The target was the late competence development protein ComFB from Bacillota.

Target sequence: MIKNYMEILVDEVFNELKGSNEICKDIVCKHDIKAIALNNLPPVYFKYNSTDGEKKAFLLDRQRRISVLAKVAEAADLVCSSCTKNSK

Starting minibinder sequence: SRARAEEFRKFMETFIAAFEKPGYEGLVRDMEEALRRGMEVVRREGDLLKALQETRRALLAIFRKYDHLSGSEKAIAKVFLSYLQEDIEDLQ

Folding the sequences together gives this model.
Amino acid sequence: MIKNYMEILVDEVFNELKGSNEICKDIVCKHDIKAIALNNLPPVYFKYNSTDGEKKAFLLDRQRRISVLAKVAEAADLVCSSCTKNSK
Amino acid sequence: SRARAEEFRKFMETFIAAFEKPGYEGLVRDMEEALRRGMEVVRREGDLLKALQETRRALLAIFRKYDHLSGSEKAIAKVFLSYLQEDIEDLQ
């Protein structure tokens, strides 16, 4: 099955952020954070003959990871701000 | 090398861009100055390791000065600082 590697990268980046303990970790918030981030990032698909090395290089590119981290963080601030308001 | 110094500059610019929003103008200005000083060390002394070490130190001081960062912004900073430390260790 073809897959969007940006989803994999967003998952990895989200896990880096949640280590801060300041992000809402509930399943609905997690879903909404990823959805918002993915809708603001280009999808990335690899052709059938792409190597595992090319896929790893995409996921390990530190400049791309910082850019994706920023988008996920923006999404998290939006979603977690709403969760904070609702929990008051 | 020049290629590695250019990678460092672009990496810092990408990081700084994550904080370009209303109310963060002082933070961004201080980070841009830290980048300028780091690139000056590279230009004048040809010493990328020293530039990275000074930039990392400056960023740590900057993040102590600005204590209004969100949890996600602190997390971005931690990840970026760990990447700088990896580069420092690679050059040592």
């Amino acid at each position: 099955m073809i897959k969007n590697y940006m989803e994999i990268l967003v998952d990895e980046v989200f896990n880096e952020l949640k280590g801060s303990n300041e992000i809402c970790k509930d399943i609905v918030c997690k879903h909404d954070i990823k959805a918002i981030a993915l809708n603001n990032l280009p999808p990335v698909y690899f052709k059938y003959n792409s190597t595992d090395g090319e896929k790893k290089a995409f996921l390990l590119d530190r400049q791309r990871r910082i850019s994706v981290l920023a988008k996920v963080a923006e999404a998290a601030d939006l979603v977690c701000s709403s969760c904070t308001k609702n929990s008051k | 090398s020049r290629a590695r110094a250019e990678e460092f500059r672009k990496f810092m610019e990408t990081f700084i861009a994550a904080f370009e929003k209303p109310g963060y103008e002082g933070l961004v200005r201080d980070m841009e100055e830290a980048l300028r000083r780091g690139m000056e060390v590279v230009r004048r002394e040809g010493d990328l390791l020293k530039a990275l070490q000074e930039t990392r130190r400056a960023l740590l001081a900057i993040f102590r000065k600005y204590d209004h960062l969100s949890g996600s912004e602190k997390a971005i900073a931690k990840v970026f600082l760990s990447y700088l430390q990896e580069d420092i260790e690679d050059l040592q």

All structures and effects on binding described here were computed rather than measured, and they may be mistaken.

## Round 1: Y83R

The edit Y83R was expected to reduce affinity sharply relative to the starting design, which served as the first baseline. Y83, in binder helix 4, had packed against target R62 and I66, with a hydrogen bond to R65 and a backbone hydrogen bond to R62. The variant could not be placed reliably on the target. Arginine probably suited the site poorly because it replaced an aromatic ring with a positive charge beside target arginines.

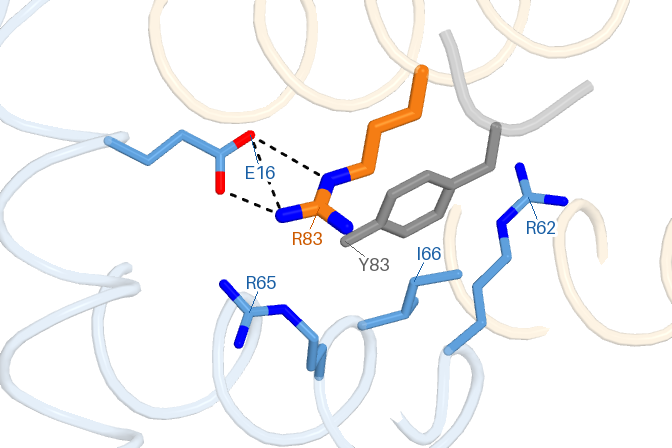
Y83R is shown with target E16, R62, R65 and I66, with the old side chain in gray, the new one in orange and target residues in blue. Dashes in these pictures mark polar contacts in a single prediction; some don't hold up in repeat predictions, and the text doesn't count them.

## Round 2: F15V

With F15V in helix 1, the modelled interaction stayed about the same, and the baseline was retained. F15 had only grazed target I66, whereas valine packed against it. Binder S70 also gained a hydrogen bond to target D77, while binder T14 stopped packing against target Q63.

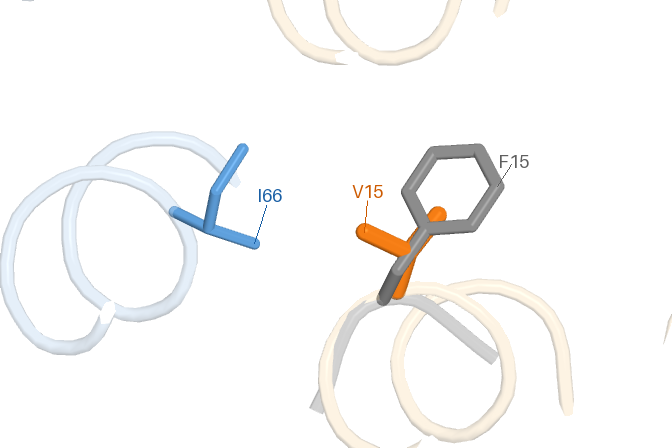
F15V is shown beside target I66.

## Round 3: F80W

F80W was expected to hurt binding badly and was rejected. In the baseline, this helix 4 phenylalanine rested against target I66. With tryptophan, no dependable binding arrangement emerged. Both residues are aromatic, so the likeliest explanation was a lack of room for the larger ring.

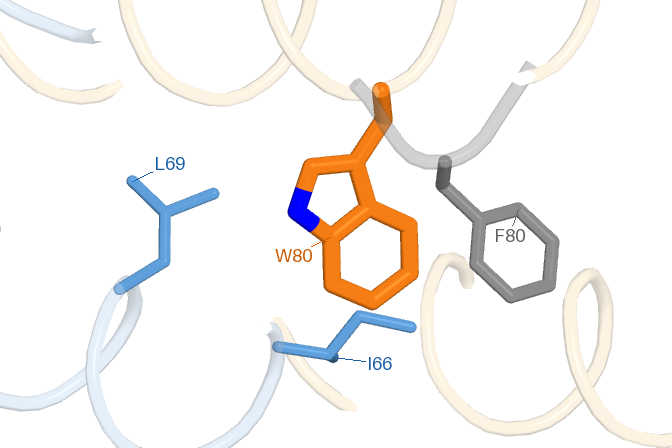
F80W is shown with target I66 and L69.

## Round 4: A18S

A18S left predicted affinity essentially unchanged and was not kept. Alanine and serine alike made only glancing contact with target A70, suggesting that this helix 1 position was too peripheral for an added hydroxyl to matter.

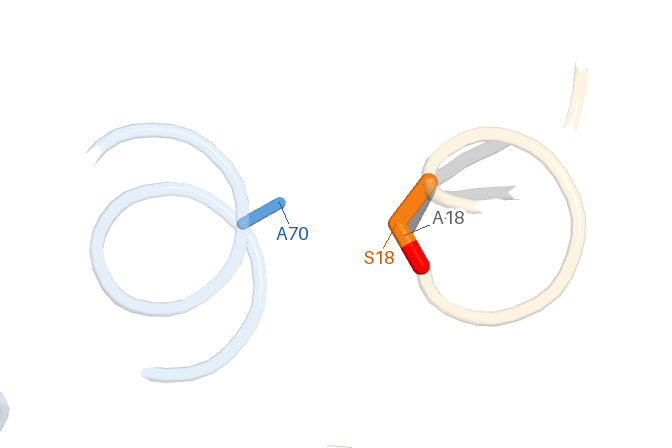
A18S is shown next to target A70.

## Round 5: I76T and V79M

The variant carrying I76T and V79M was expected to be a much weaker binder, and the baseline stood. On helix 4, I76 had lain against target L69 and A73, and V79 against L69. The new complex was too uncertain for contacts to be assigned. A smaller, more polar threonine may have covered this hydrophobic patch poorly, or the longer methionine may have crowded it, but the effects could not be separated.

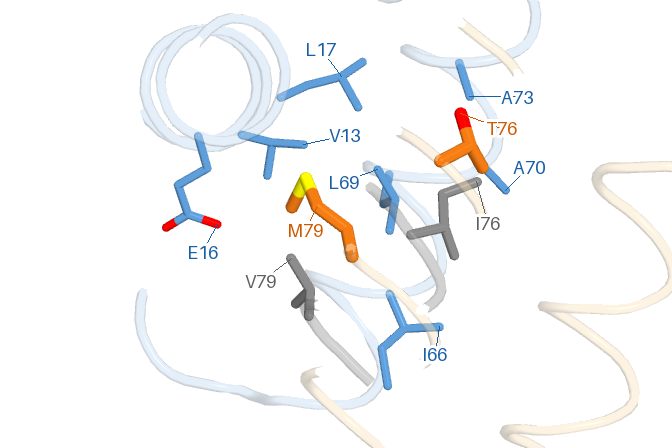
I76T and V79M are shown among target residues including L17, L69, A70 and A73.

## Round 6: V79S

V79S was expected neither to help nor to hurt appreciably, so valine stayed. Its packing against target L69 gave way to marginal contacts between serine and target E16, I66 and L69. Binder K10 and T14 also lost their hydrogen bonds to target Q63, and binder F80 lost its packing against I66. These losses did not explain the neutral result, which suggested that position 79 need not be hydrophobic.

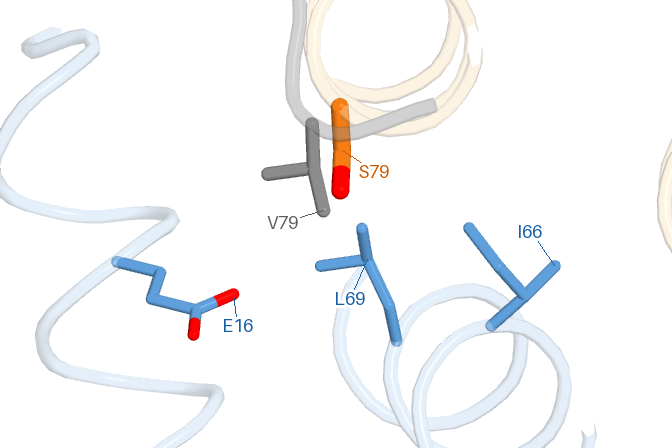
V79S is shown with target E16, I66 and L69.

## Round 7: G71K and D87A

When G71K and D87A were combined, the modelled interaction got weaker, and neither was kept. At one end of helix 4, K71 packed against target E22, which glycine had hardly reached. Toward the other end, alanine removed the salt bridge from D87 to target R62. Binder Y83 also lost its backbone hydrogen bond to R62, and binder F11 and T14 stopped packing against target Q63. Losses around R62 plausibly outweighed the new contact, although neither edit was tested alone.

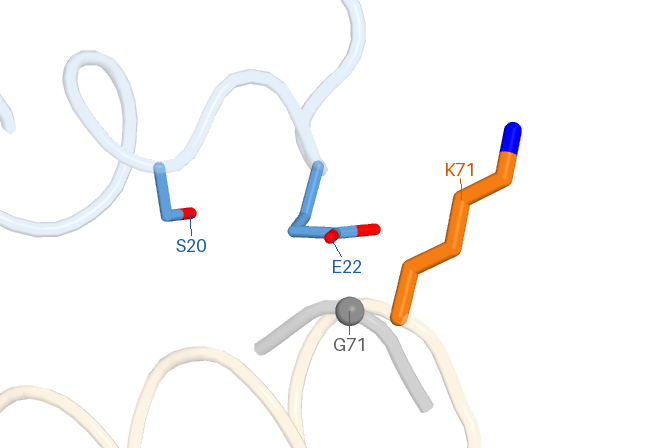
G71K is shown with target S20 and E22.

## Round 8: F15I

F15I was expected to have little effect on affinity and was set aside. Isoleucine lost the faint contact that phenylalanine had made with target I66, and binder F11 and T14 no longer packed against target Q63. Together with F15V, this suggested that the interface depended little on which of these hydrophobic residues occupied position 15.

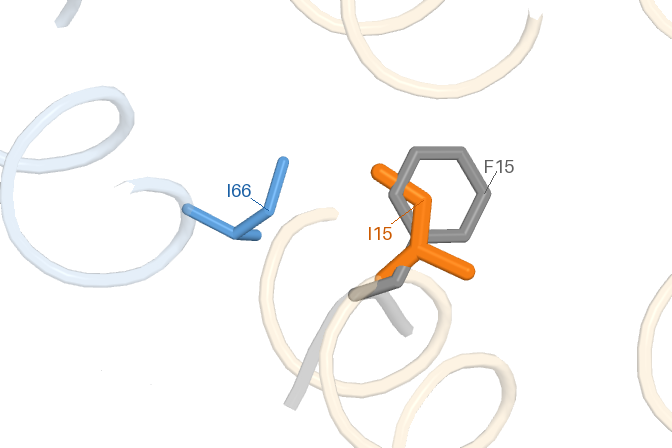
F15I is shown near target I66.

## Round 9: S70Y

The S70Y variant was expected to bind about as well as the baseline, which remained in place. This loop serine had brushed target D77, whereas tyrosine found no lasting partner on the target. Elsewhere, binder I76 gained packing against target A70, and binder K10 lost its backbone hydrogen bond to target Q63.

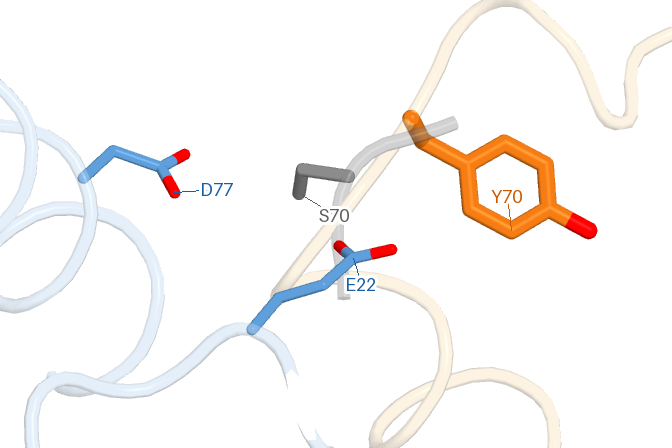
S70Y is shown with target E22 and D77.

## Round 10: Y83H and D87E

Together, Y83H and D87E were expected to reduce affinity, and both were dropped. The original residues had both engaged target R62, with Y83 also reaching R65 and I66. The variant's position on the target was uncertain. Histidine offers a smaller ring, and glutamate holds the same charge on a longer side chain, so either could have disturbed the fit around R62.

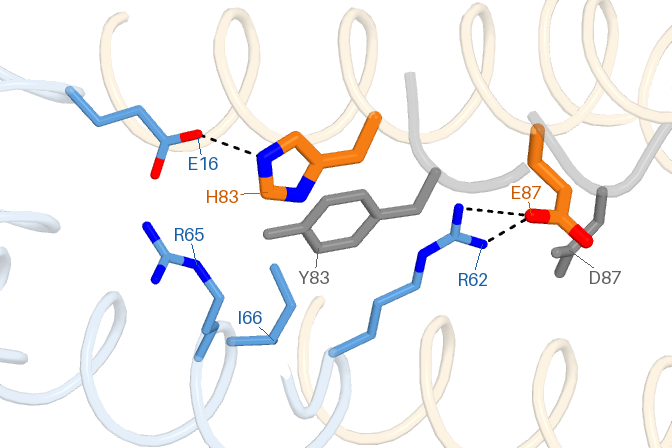
Y83H and D87E are shown with target E16, R62, R65 and I66.

## Round 11: K10T

K10T made no appreciable difference to the strength of the modelled interaction and was not carried forward. The backbone hydrogen bond from this helix 1 position to target Q63 gave way to a slight touch, while binder S70 gained a hydrogen bond to target D77. The bond to Q63 thus appeared dispensable.

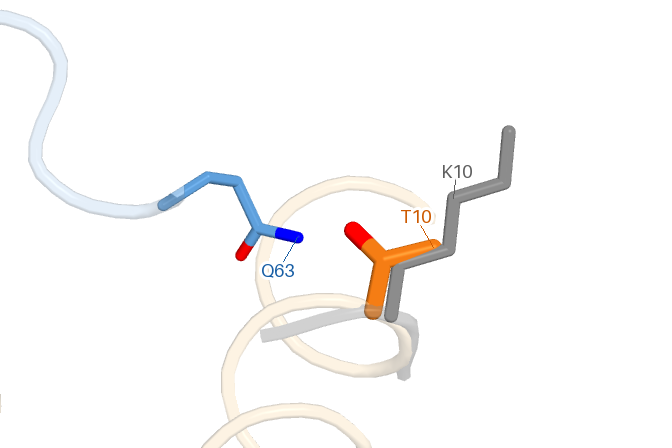
K10T is shown beside target Q63.

## Round 12: F11D

F11D was expected to enhance affinity greatly, and the variant became the baseline. In helix 1, F11 had packed against target R62, Q63 and I66. Aspartate still packed against R62 and I66, but also formed a salt bridge with R62 and a hydrogen bond to Q63. The gain probably arose because a carboxylate complemented these charged and polar side chains better than a phenyl ring did.

Nearby, target Q63 gained a hydrogen bond with binder E7 and packing with K10, while losing its hydrogen bonds with K10 and T14. Farther away, binder S70 formed a hydrogen bond to target D77, and binder I76 stopped packing against target L69.

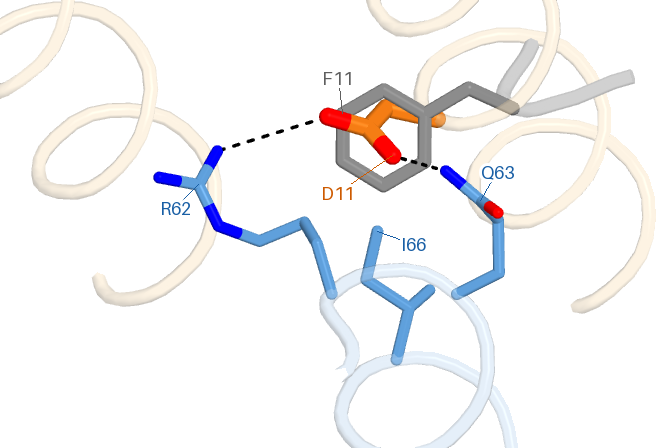
F11D is shown with target R62, Q63 and I66.

## Round 13: T14V and I76L

Added to the F11D baseline, T14V and I76L were expected to help, and both were carried forward. V14 kept threonine's packing against target Q63 and I66 and extended it to S67. L76 lay against target L69 and A70, whereas isoleucine had contacted A73. Because T14 had already lost its hydrogen bond to Q63, exchanging its hydroxyl for a methyl group may have added nonpolar contact at little cost. Leucine may also have fitted its patch better, and neither edit could be credited alone.

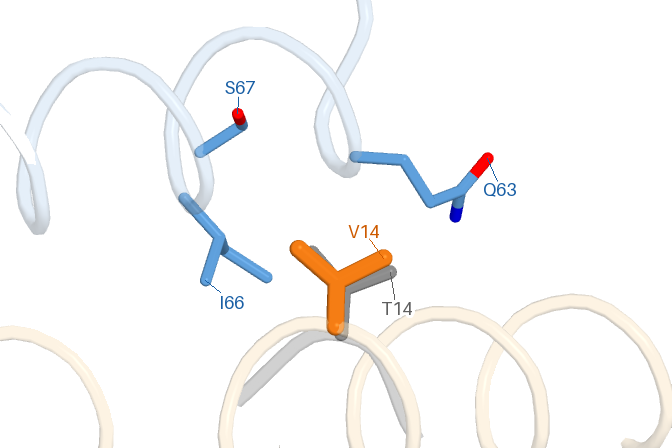
T14V is shown with target Q63, I66 and S67.

## Round 14: A75H and V79I

With A75H and V79I in helix 4, the modelled interaction got much weaker, and the pair was rejected. A75 had packed against target L17 and E22, while histidine contacted L17 and S20 and hydrogen-bonded to the backbone of target E16. I79 kept valine's contacts with target E16 and L69 but lost L17.

Binder K74 and K78 stopped packing against target E22, and K78 against S20. A new backbone hydrogen bond from binder G71 to E22 and a salt bridge from binder E86 to target R62 did not compensate. Added bulk at either position may have shifted the helix.

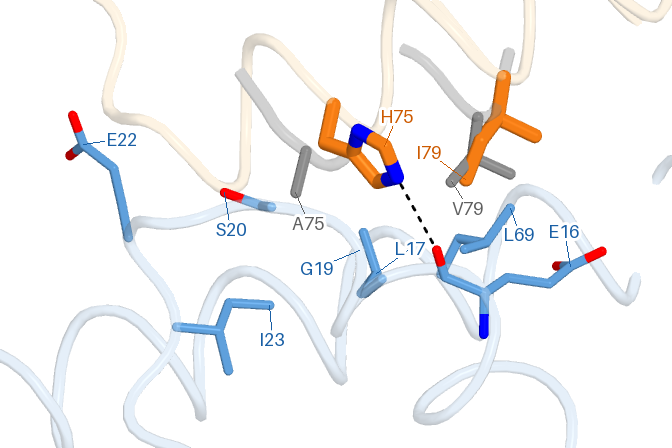
A75H and V79I are shown among target residues including E16, L17, S20, E22 and L69.

## Round 15: K78D

K78D was expected to leave affinity about level, and lysine was retained. This helix 4 residue had packed against target S20 and E22 and formed a salt bridge with E22. Aspartate only skimmed S20, and binder A75 also lost its packing against E22. Tolerance of the charge reversal suggested that the salt bridge contributed little, as is common for ion pairs exposed to water.

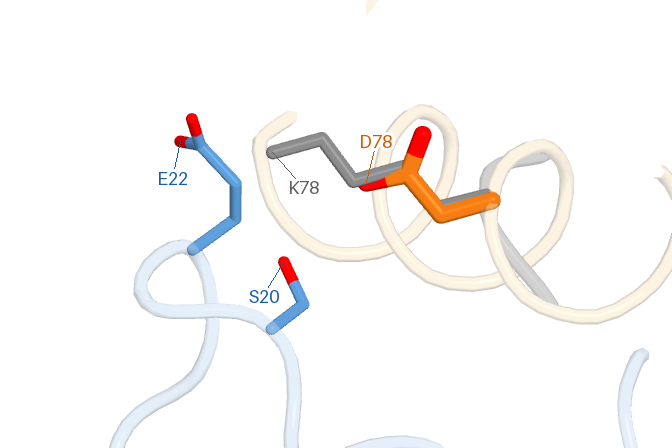
K78D is shown with target S20 and E22.

## Round 16: L76Y and K78Q

The combination of L76Y and K78Q was expected to give a comparable binder, so the baseline did not change. Y76 preserved leucine's packing against target L69 and A70 and also reached I66. Q78 lost the salt bridge and scarcely contacted target S20 and E22. Position 76 appeared to have room for an aromatic ring, although opposing effects of the edits could not be excluded.

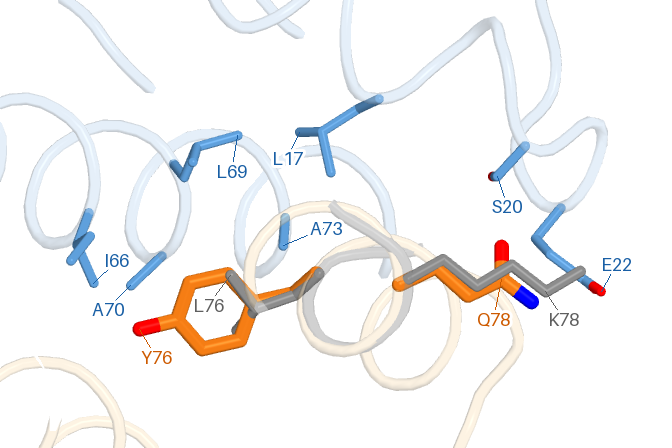
L76Y and K78Q are shown among target residues including S20, E22, I66, L69 and A70.

## Round 17: E32R and S72G

The variant with E32R and S72G was expected to be a stronger binder and became the baseline. Position 32, in helix 2, made no persistent target contact with either side chain. In helix 4, S72 had packed against target A73 and hydrogen-bonded to its backbone and to target D77. Glycine instead made a backbone hydrogen bond to D77, and binder A75 lost its packing against target E22. The contacts did not readily explain the gain. Glycine may have allowed a closer approach, or arginine may have acted indirectly through the binder's charge or fold.

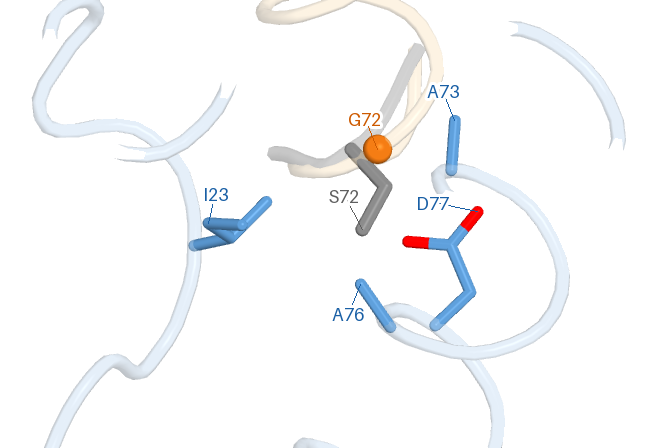
S72G is shown with target I23, A73, A76 and D77.

## The resulting design and the target's preferences

The best design overall came from round 17 and carried F11D, T14V, E32R, S72G and I76L. It was expected to be a much stronger binder than the starting design, and its interface was modelled with confidence.

Final sequence: SRARAEEFRKDMEVFIAAFEKPGYEGLVRDMREALRRGMEVVRREGDLLKALQETRRALLAIFRKYDHLSGGEKALAKVFLSYLQEDIEDLQ

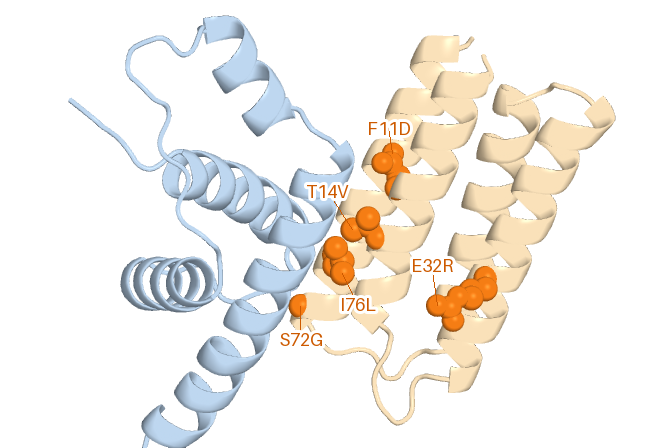
The whole final complex is shown with the target in pale blue, the binder in pale orange and the side chains that differ from the start as orange spheres.

The predictions favored acidic binder residues around target R62, next to nonpolar packing along target I66, L69 and A70. The clearest evidence was for aspartate at binder position 11, tyrosine at 83 and phenylalanine at 80, each supported by a single-edit comparison. Paired edits gave less direct support for aspartate at 87 facing R62, valine at 14 against I66, leucine or another large, mostly hydrophobic residue at 76, and glycine at 72 beside target D77, the last together with binder R32.

Binder positions 10, 15, 18, 70 and 78 tolerated the substitutions tried, and position 79 accepted serine. The predictions disfavored arginine at 83, tryptophan at 80 and both pairs of edits that replaced D87. They also argued against enlarging binder V79 in combination with either a small polar residue at 76 or a bulky one at 75, where helix 4 lay across target L17 and L69.